# Nanobody side chains at the surface of CheW

The target was the chemotaxis protein CheW from Spirochaetota.

Target sequence: MSTDAENQYVAFKLGNEEYGVKILSVQEIYSLPVLTRIPNTPPFIKGVINLRGDVIPIIDLRTKFNMEHQETGKNSVIIVAKTGAEEKNLKTIGMVVDTVSDVLTFSRDNIQDMPEFSSGINTRYIEKMGKIGDRLVILLNLEKLLSLEELTQIDSISRK

Starting nanobody, numbered sequentially rather than by an antibody scheme: QVQLQESGGGLVQPGGSLRLSCAASGSISDFLAVGWYRQAPGKQREQVATIFSGGITLYADSVKGRFTISRDNAKNTVYLQMNSLKPEDTAVYYCNAISSRSSYRGGQSWGQGTQVTVSS

The two are predicted to dock like this:
């Protein structure tokens, strides 16, 4: 009955597209609360929340992906996850998404590496795609979502 | 590994109701998600309902409006209230807990299942 969580993803939507992040990186999923906006933060920072005493920066994925901006809806969800390349230097962030749609398990038969794109701006953190029936899910690599500079910026926010 | 024990299954007439319980040996507030899946004979296991740590719920389209998932963190129990039951709801129902915390290996635990039969 047990399965390896390394192959499990939380699926969510931004507009009409479905994305996934590894479940082992996710810590919390809940409704978008009122955010506290912090002046002079990078454009991809939507604001912060207080999570059990910790200040957590909230990432606007549409801005990060250069997608068209939309106001957050009443049903928006925050996925709180660890990001970064090193286990001892992981940062906790929140990501605003339109909705959480599923918890999915992919096998080698229904997951594949993304093709390299010669000029693909958004492909660094999109390494794999999963297919289940008619659904195509873009699998994000949270280790590559934020650059070292961006991680440093959010770390300074979390100290406050 | 966390132990999950389902209860509340049984035989019920169409239109009837049942309440399933899933008791966990550990704190359910420590899980990312706890949910119910079902498997009918000859069918693949399918998601029925899931409740996430922050209270967000997911339902399969086939059960929306009829089933309600809830939890009681003090009792370490997740419930599935099943109303307006149909013969198509007949299945073994499994409780599932998902953790991304480093203290759990494998990340997923399943109960042994409880049979729900909807028949005249």
């Amino acid at each position: 009955m047990s399965t390896d969580a390394e192959n499990q993803y939380v699926a969510f939507k931004l507009g009409n597209e479905e994305y996934g992040v590894k479940i082992l990186s996710v810590q919390e999923i809940y409704s978008l609360p009122v955010l506290t906006r912090i002046p002079n933060t990078p454009p991809f920072i939507k604001g912060v929340i207080n999570l059990r005493g910790d200040v957590i920066p909230i990432i606007d994925l549409r801005t990060k992906f250069n997608m068209e901006h939309q106001e957050t809806g009443k049903n928006s969800v925050i996925i709180v996850a660890k990001t970064g390349a090193e286990e001892k230097n992981l940062k906790t962030i929140g990501m605003v998404v339109d909705t959480v749609s599923d918890v999915l398990t992919f096998s080698r038969d229904n997951i594949q590496d993304m093709p390299e794109f010669s000029s693909g701006i958004n492909t660094r953190y999109i390494e794999k795609m999963g297919k289940i029936g008619d659904r195509l899910v873009i699998l994000l690599n949270l280790e590559k979502l934020l650059s070292l500079e961006e991680l440093t910026q959010i770390d300074s926010i979390s100290r406050k | 590994q966390v132990q999950l024990q389902e209860s509340g299954g049984g035989l019920v007439q169409p239109g009837g109701s049942l309440r399933l319980s899933c008791a966990a040996s550990g704190s359910i507030s420590d899980f990312l998600a706890v949910g119910w899946y079902r498997q009918a004979p000859g069918k693949q296991r399918e998601q029925v309902a899931t409740i996430f740590s922050g209270g967000i719920t997911l339902y399969a389209d086939s059960v929306k409006g009829r089933f309600t998932i809830s939890r009681d963190n003090a009792k370490n129990t997740v419930y599935l209230q099943m109303n307006s039951l149909k013969p198509e709801d007949t299945a073994v129902y499994y409780c599932n807990a998902i953790s991304s915390r480093s203290s759990y290996r494998g990340g997923q635990s399943w109960g042994q299942g409880t049979q729900v039969t909807v028949s005249s």

All structures and binding effects described here came from computational prediction, not from laboratory measurement.

## CDR2 and the target strand around Ile29

Due to S53R and Q108S, the predicted interaction was reinforced. In CDR2, Ser53 had hydrogen-bonded to target Glu28; the longer arginine lay against that residue and took over from binder Gly54 a backbone hydrogen bond with target Ile29. In CDR3, Ser108 exchanged glutamine's bond to target Gln8 for one to the backbone of target Thr3. This mutant became the running best.

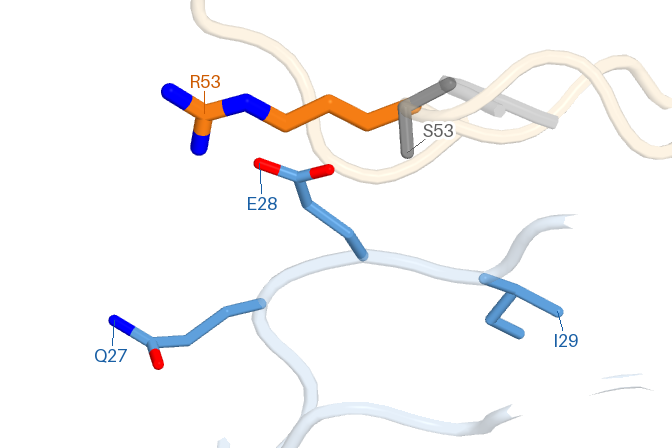
S53R beside target Gln27, Glu28 and Ile29, with the old side chain gray, the new one orange and target residues blue. Each close-up shows one of several predicted models, with close polar atoms joined by dashes; the text follows the consensus of the predictions, so the two can differ.

With I56Y and S99P added, affinity was expected to increase, and both were carried forward. Ile56 had rested against target Ile29, Tyr30 and Val77. Tyr56 kept Ile29 and Val77, reached Val100, and hydrogen-bonded to Thr99 and the backbones of Ile29 and Val100. A ring with a polar tip plausibly suited this mixed surface. Binder position 99 only grazed target Leu24 before and after, while binder Tyr104 gained contacts with target Asp4 and Ala5.

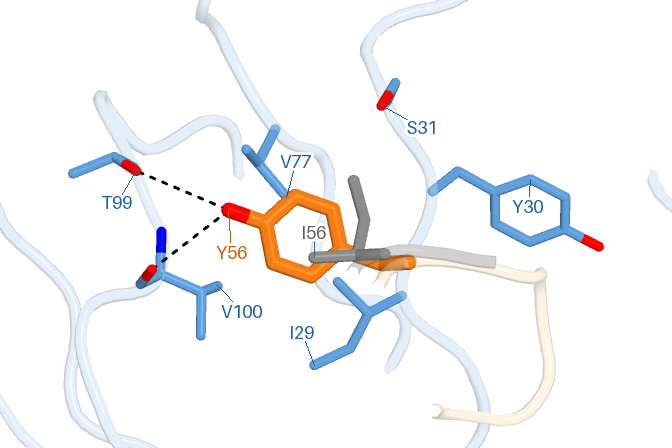
I56Y among target Ile29, Tyr30, Val77, Thr99 and Val100.

Taken on its own, P99R appeared binding-neutral in the model, so proline stayed. Arginine likewise only brushed target Leu24. Some polar contacts of binder Arg101 and Tyr104 disappeared without evident cost.

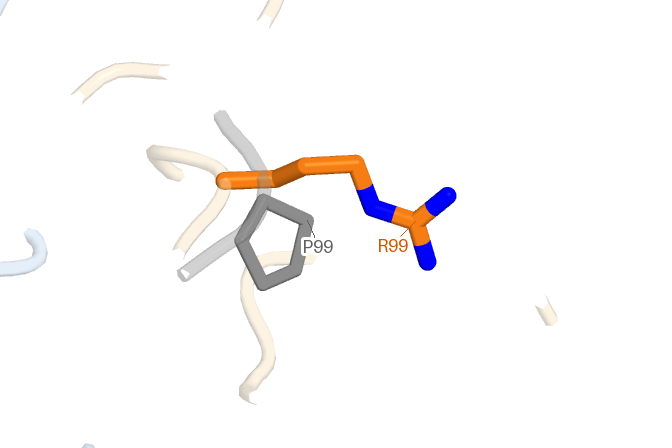
P99R, with no target residue close enough to be drawn.

For F52L with G106K, much weaker binding was computed. Binder Phe52 had touched target Ile29 and Val103, whereas the smaller leucine reached only Ile29. In CDR3, Gly106 had skimmed target Asp4; lysine found no stable partner, and nearby binder Tyr104 lost hold of Asp4 and Ala5. Either replacement could have been responsible, and neither was kept.

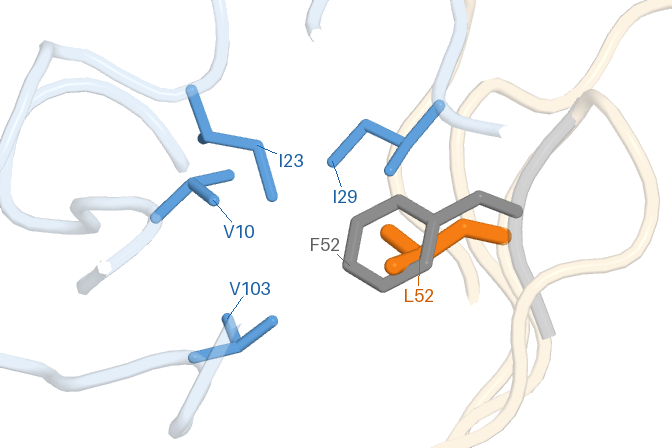
F52L near target Val10, Ile23, Ile29 and Val103.

Under F52I and R53E, the modelled interaction was essentially undisturbed, leaving the running best unchanged. Isoleucine also lost target Val103, which hinted that the previous setback owed more to G106K. Glu53 preserved arginine's contact with target Glu28 and backbone bond to Ile29, so positive charge seemed dispensable here.

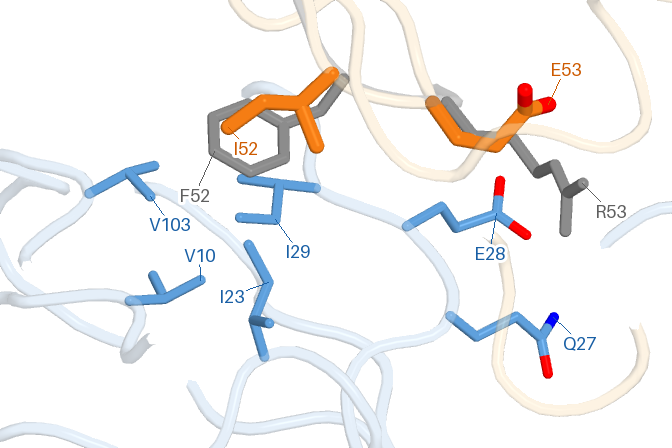
F52I and R53E near target Gln27, Glu28, Ile29 and Val103.

With F52W and G54D, predicted affinity fell sharply. The larger tryptophan traded target Val103 for Val10 and Ile23. Where glycine had scarcely met the target, Asp54 formed a salt bridge with target Arg52 but sat close to the like-charged Glu28. Binder Arg53 gained a salt bridge to Glu28 yet lost its backbone bond to Ile29. Crowding or repulsion may have disturbed the loop, and the pair was discarded.

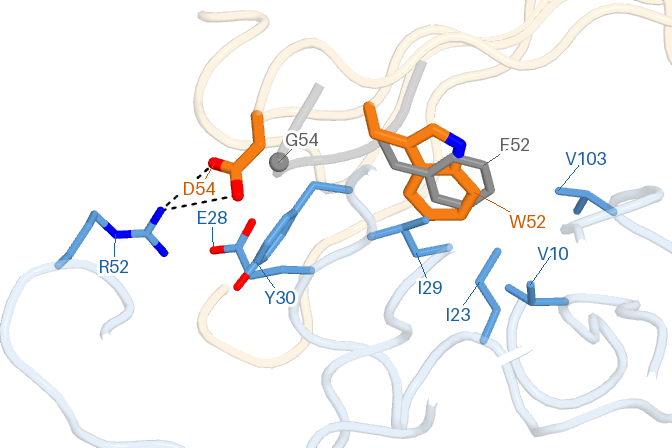
F52W and G54D near target Val10, Ile23, Glu28, Ile29, Arg52 and Val103.

## The loops around target Gln27 and Glu28

By itself, S100L appeared to favor binding in the model and entered the running best. In CDR3, Ser100 had lacked a lasting contact; leucine settled against target Gln27, and binder Arg53 gained a salt bridge with target Glu28. Even a polar residue such as glutamine offers methylene groups, which leucine may have covered.

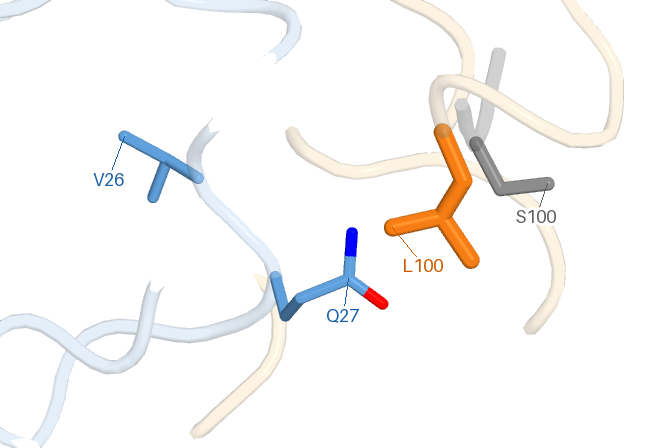
S100L beside target Val26 and Gln27.

The calculation for Y56I with S108E gave far weaker binding, and both were dropped. Ile56 still touched target Ile29 and Val77 but lost Val100 and tyrosine's hydrogen bonds. Glu108 gave up serine's contact with target Thr3 and barely reached Asp4 and Gln8, while binder Gly107 lost its backbone bond to Asp4. Both sites could have contributed.

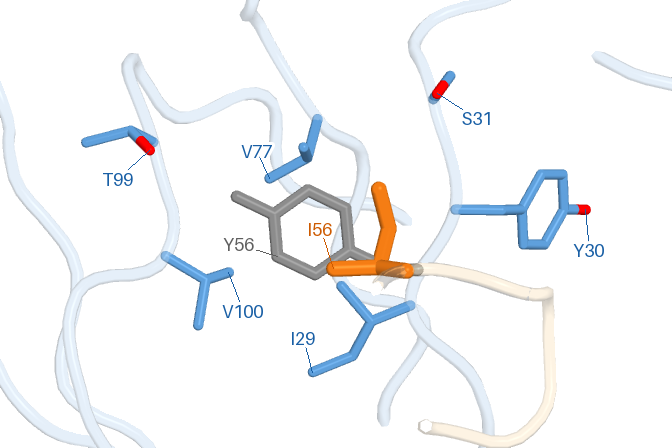
Y56I among target Ile29, Tyr30, Ser31, Val77, Thr99 and Val100.

Owing to R53N and L100N, the predicted interaction was undermined, so neither stayed. Asn53 bonded to the backbones of target Gln27 and Ile29 but lacked the salt bridge to Glu28. Asn100 replaced leucine's nonpolar contact with a bond to the Gln27 backbone. New hydrogen bonds need not be gains, since polar groups must shed water to form them.

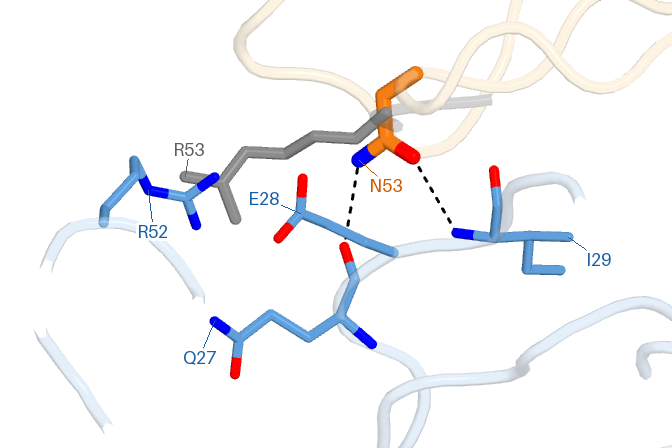
R53N near target Gln27, Glu28, Ile29 and Arg52.

With L32F in CDR1, affinity was expected to stay put, and leucine was retained. Leu32 had lain against target Ile23, Val26 and Gln27; phenylalanine added Val10, Glu28 and Ile29, while binder Leu58 lost target Val100. The site apparently accepted a larger hydrophobe without rewarding it.

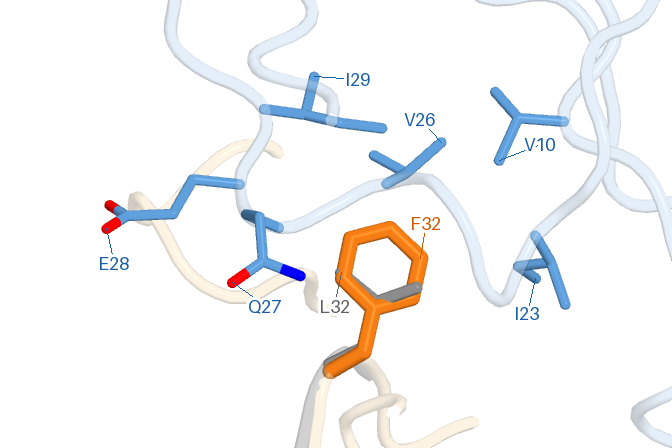
L32F among target Val10, Ile23, Val26, Gln27, Glu28 and Ile29.

## CDR3, its neighbors and the target's N-terminal region

Alone, the reversion S108Q appeared neutral for predicted binding, and serine remained. Glutamine recovered its hydrogen bond to target Gln8 in place of the Thr3 contact. This suggested that S53R had mattered more in the first mutant, although the surrounding residues had since changed.

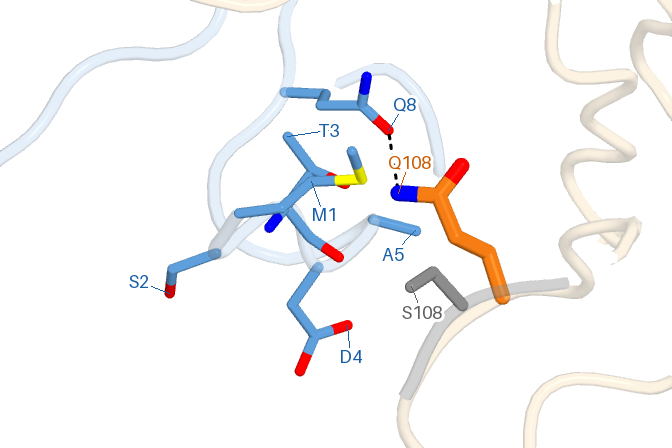
S108Q near target Met1, Thr3, Asp4 and Gln8.

Computed binding was about the same for R101A, which was not adopted. Binder Arg101 had formed a salt bridge with target Glu87 and touched Leu90; alanine met Leu24 instead. The bridge apparently added little, as is common when water competes for the charges.

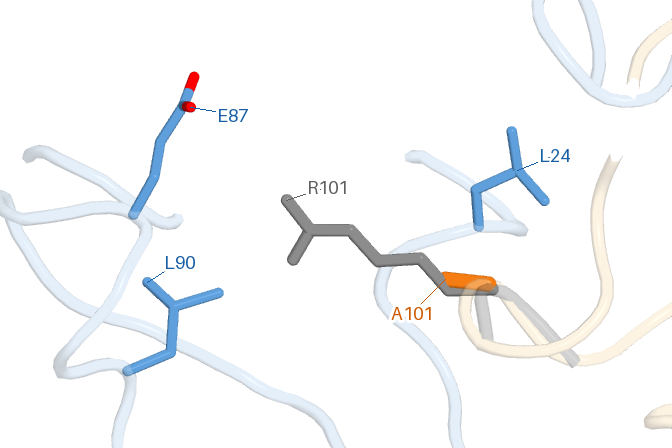
R101A near target Leu24, Glu87 and Leu90.

Due to L32E and I98Y, the modelled interaction was severely undermined, and the pair was set aside. Glu32 kept leucine's neighbors, but now held a charge against the nonpolar target Ile23 and Val26. In CDR3, Ile98 had touched Ile23; the bulkier tyrosine also reached target Gln8 and Val103. Binder Arg53 lost its backbone bond to target Ile29. Charge burial, crowding or both may have outweighed the added contact.

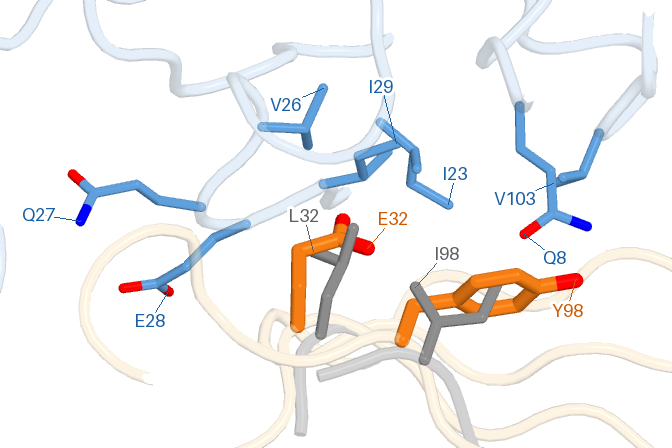
L32E and I98Y near target Gln8, Ile23, Val26, Gln27 and Val103.

With I98M and Y104L, affinity was expected to decrease, and neither was retained. Met98 shifted from target Ile23 to Val103. Binder Tyr104 had hydrogen-bonded to target Asp4 and rested on Ala5, Glu6 and Leu24, but leucine held none of these. Binder Gly107 also released Asp4, suggesting a looser grip on the target's N-terminal segment.

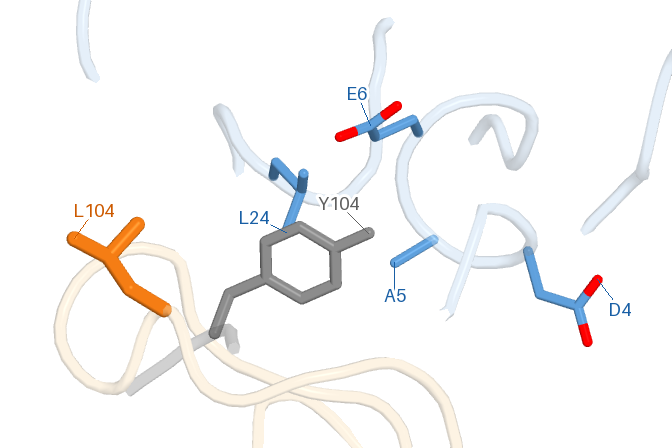
Y104L near target Asp4, Ala5, Glu6 and Leu24.

## Contacts along both flanks of the interface

Taken together, Y56D and Y104F appeared to disfavor binding strongly in the model and were rejected. Asp56 exchanged tyrosine's contacts for hydrogen bonds to target Ser31, and Phe104 had no persistent partner. The whole nanobody adopted a different pose, so these changes could not be read as purely local effects.

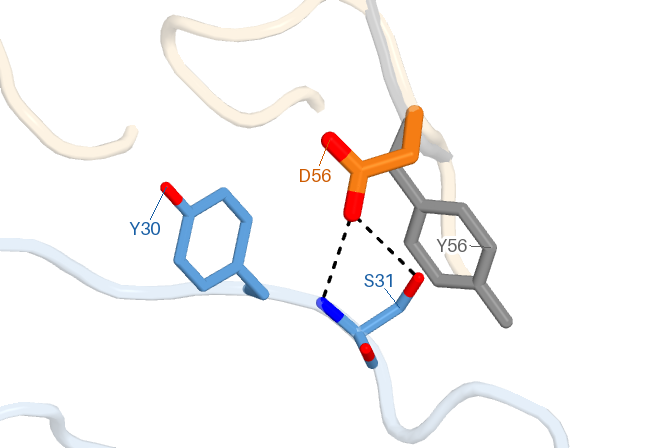
Y56D near target Tyr30 and Ser31, with the old binder laid onto the new pose.

For L100Y with Y104F, far weaker binding was computed, and the running best stood. Tyr100 kept leucine's contact with target Gln27 and added a hydrogen bond. Phe104, lacking only the hydroxyl, again lost tyrosine's contacts; binder Gly107 and Tyr56 lost their bonds to target Asp4 and Thr99, respectively. The hydroxyl may have positioned the ring, though L100Y could have shared the blame.

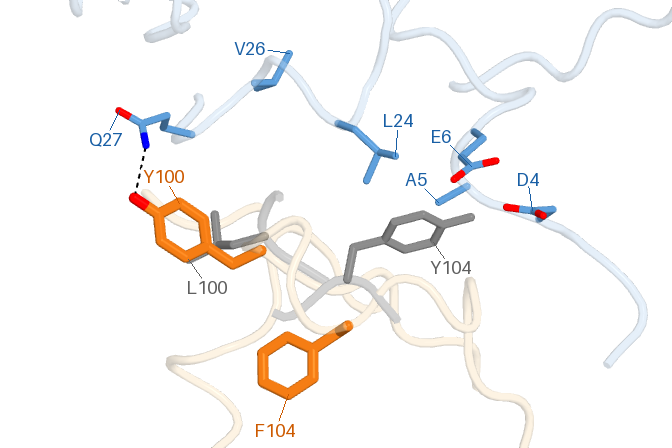
L100Y and Y104F near target Asp4, Ala5, Glu6, Leu24, Val26 and Gln27.

Through L58I and R101Y, the predicted interaction was weakened, and both were left behind. In CDR2, Leu58 had spanned target Val100, Ser101 and Asp102; the beta-branched isoleucine missed Ser101. Binder Tyr101 left target Glu87 and Leu90 for Leu24. Alanine had made that switch harmlessly, pointing to either the shape of Ile58 or the bulk of Tyr101.

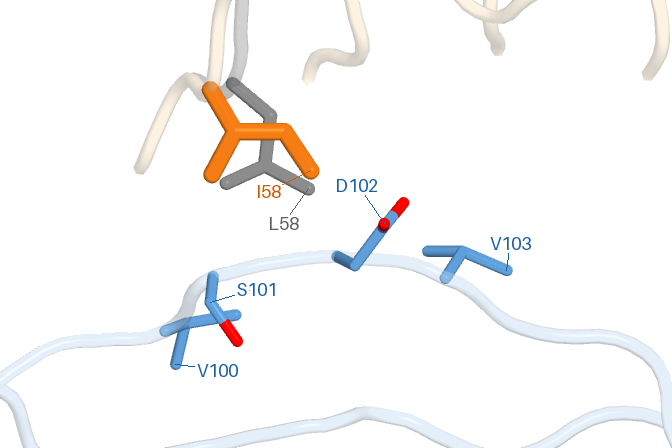
L58I beside target Val100, Ser101, Asp102 and Val103.

With Y56M and Y104M, expected affinity dropped steeply, and the mutant was discarded. Met56 touched target Ile29 and Val100 but lost Val77 and the hydrogen bonds. Met104 made no lasting contact, and binder Gly107 again let go of target Asp4. Flexible nonpolar chains seemed poor substitutes for the pair of tyrosines.

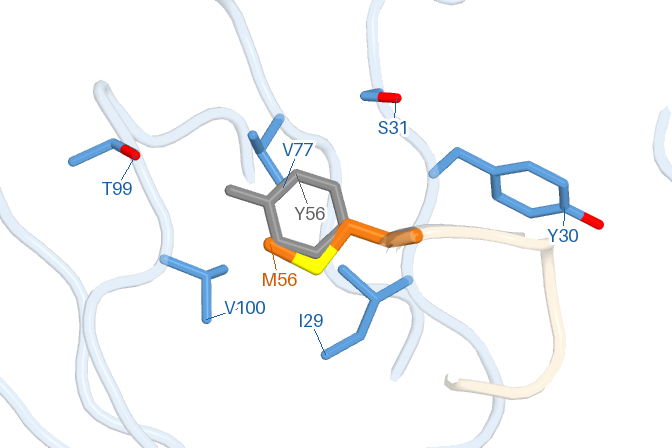
Y56M among target Ile29, Tyr30, Ser31, Val77, Thr99 and Val100.

## What the CheW surface favored

The best design overall carried S53R, I56Y, S99P, S100L and Q108S. It was predicted to bind far better than the starting nanobody, with a confidently modelled interface.

Final sequence: QVQLQESGGGLVQPGGSLRLSCAASGSISDFLAVGWYRQAPGKQREQVATIFRGGYTLYADSVKGRFTISRDNAKNTVYLQMNSLKPEDTAVYYCNAIPLRSSYRGGSSWGQGTQVTVSS

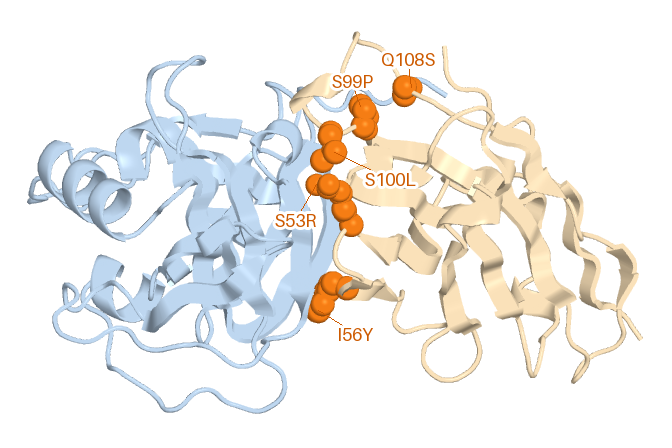
The final complex, with the target pale blue, the binder pale orange and side chains that differ from the start as orange spheres.

The predictions favored tyrosine at binder position 56, against target Ile29, Val77, Thr99 and Val100, and at 104, against Asp4, Ala5, Glu6 and Leu24. Every mutant that removed either fared worse, although each carried a second replacement. The clearest single gain came from leucine at binder position 100, covering target Gln27. Hydrophobic side chains suited binder positions 32 and 98 beside target Ile23, position 52 beside Ile29, and position 58 along Val100 to Asp102. Backbone bonding between CDR2 and target Ile29 seemed worth preserving, whereas the charge at binder position 53 looked negotiable, and positions 99, 101 and 108 each tolerated an alternative.

With the caution that these were tested only in pairs, the predictions argued against charges at binder positions 32 and 56, charged replacements for Gly54 and Gly106, and bulkier rings at 52 and 98. They favored keeping well-fitted rings and nonpolar contacts over simply adding hydrogen bonds or salt bridges.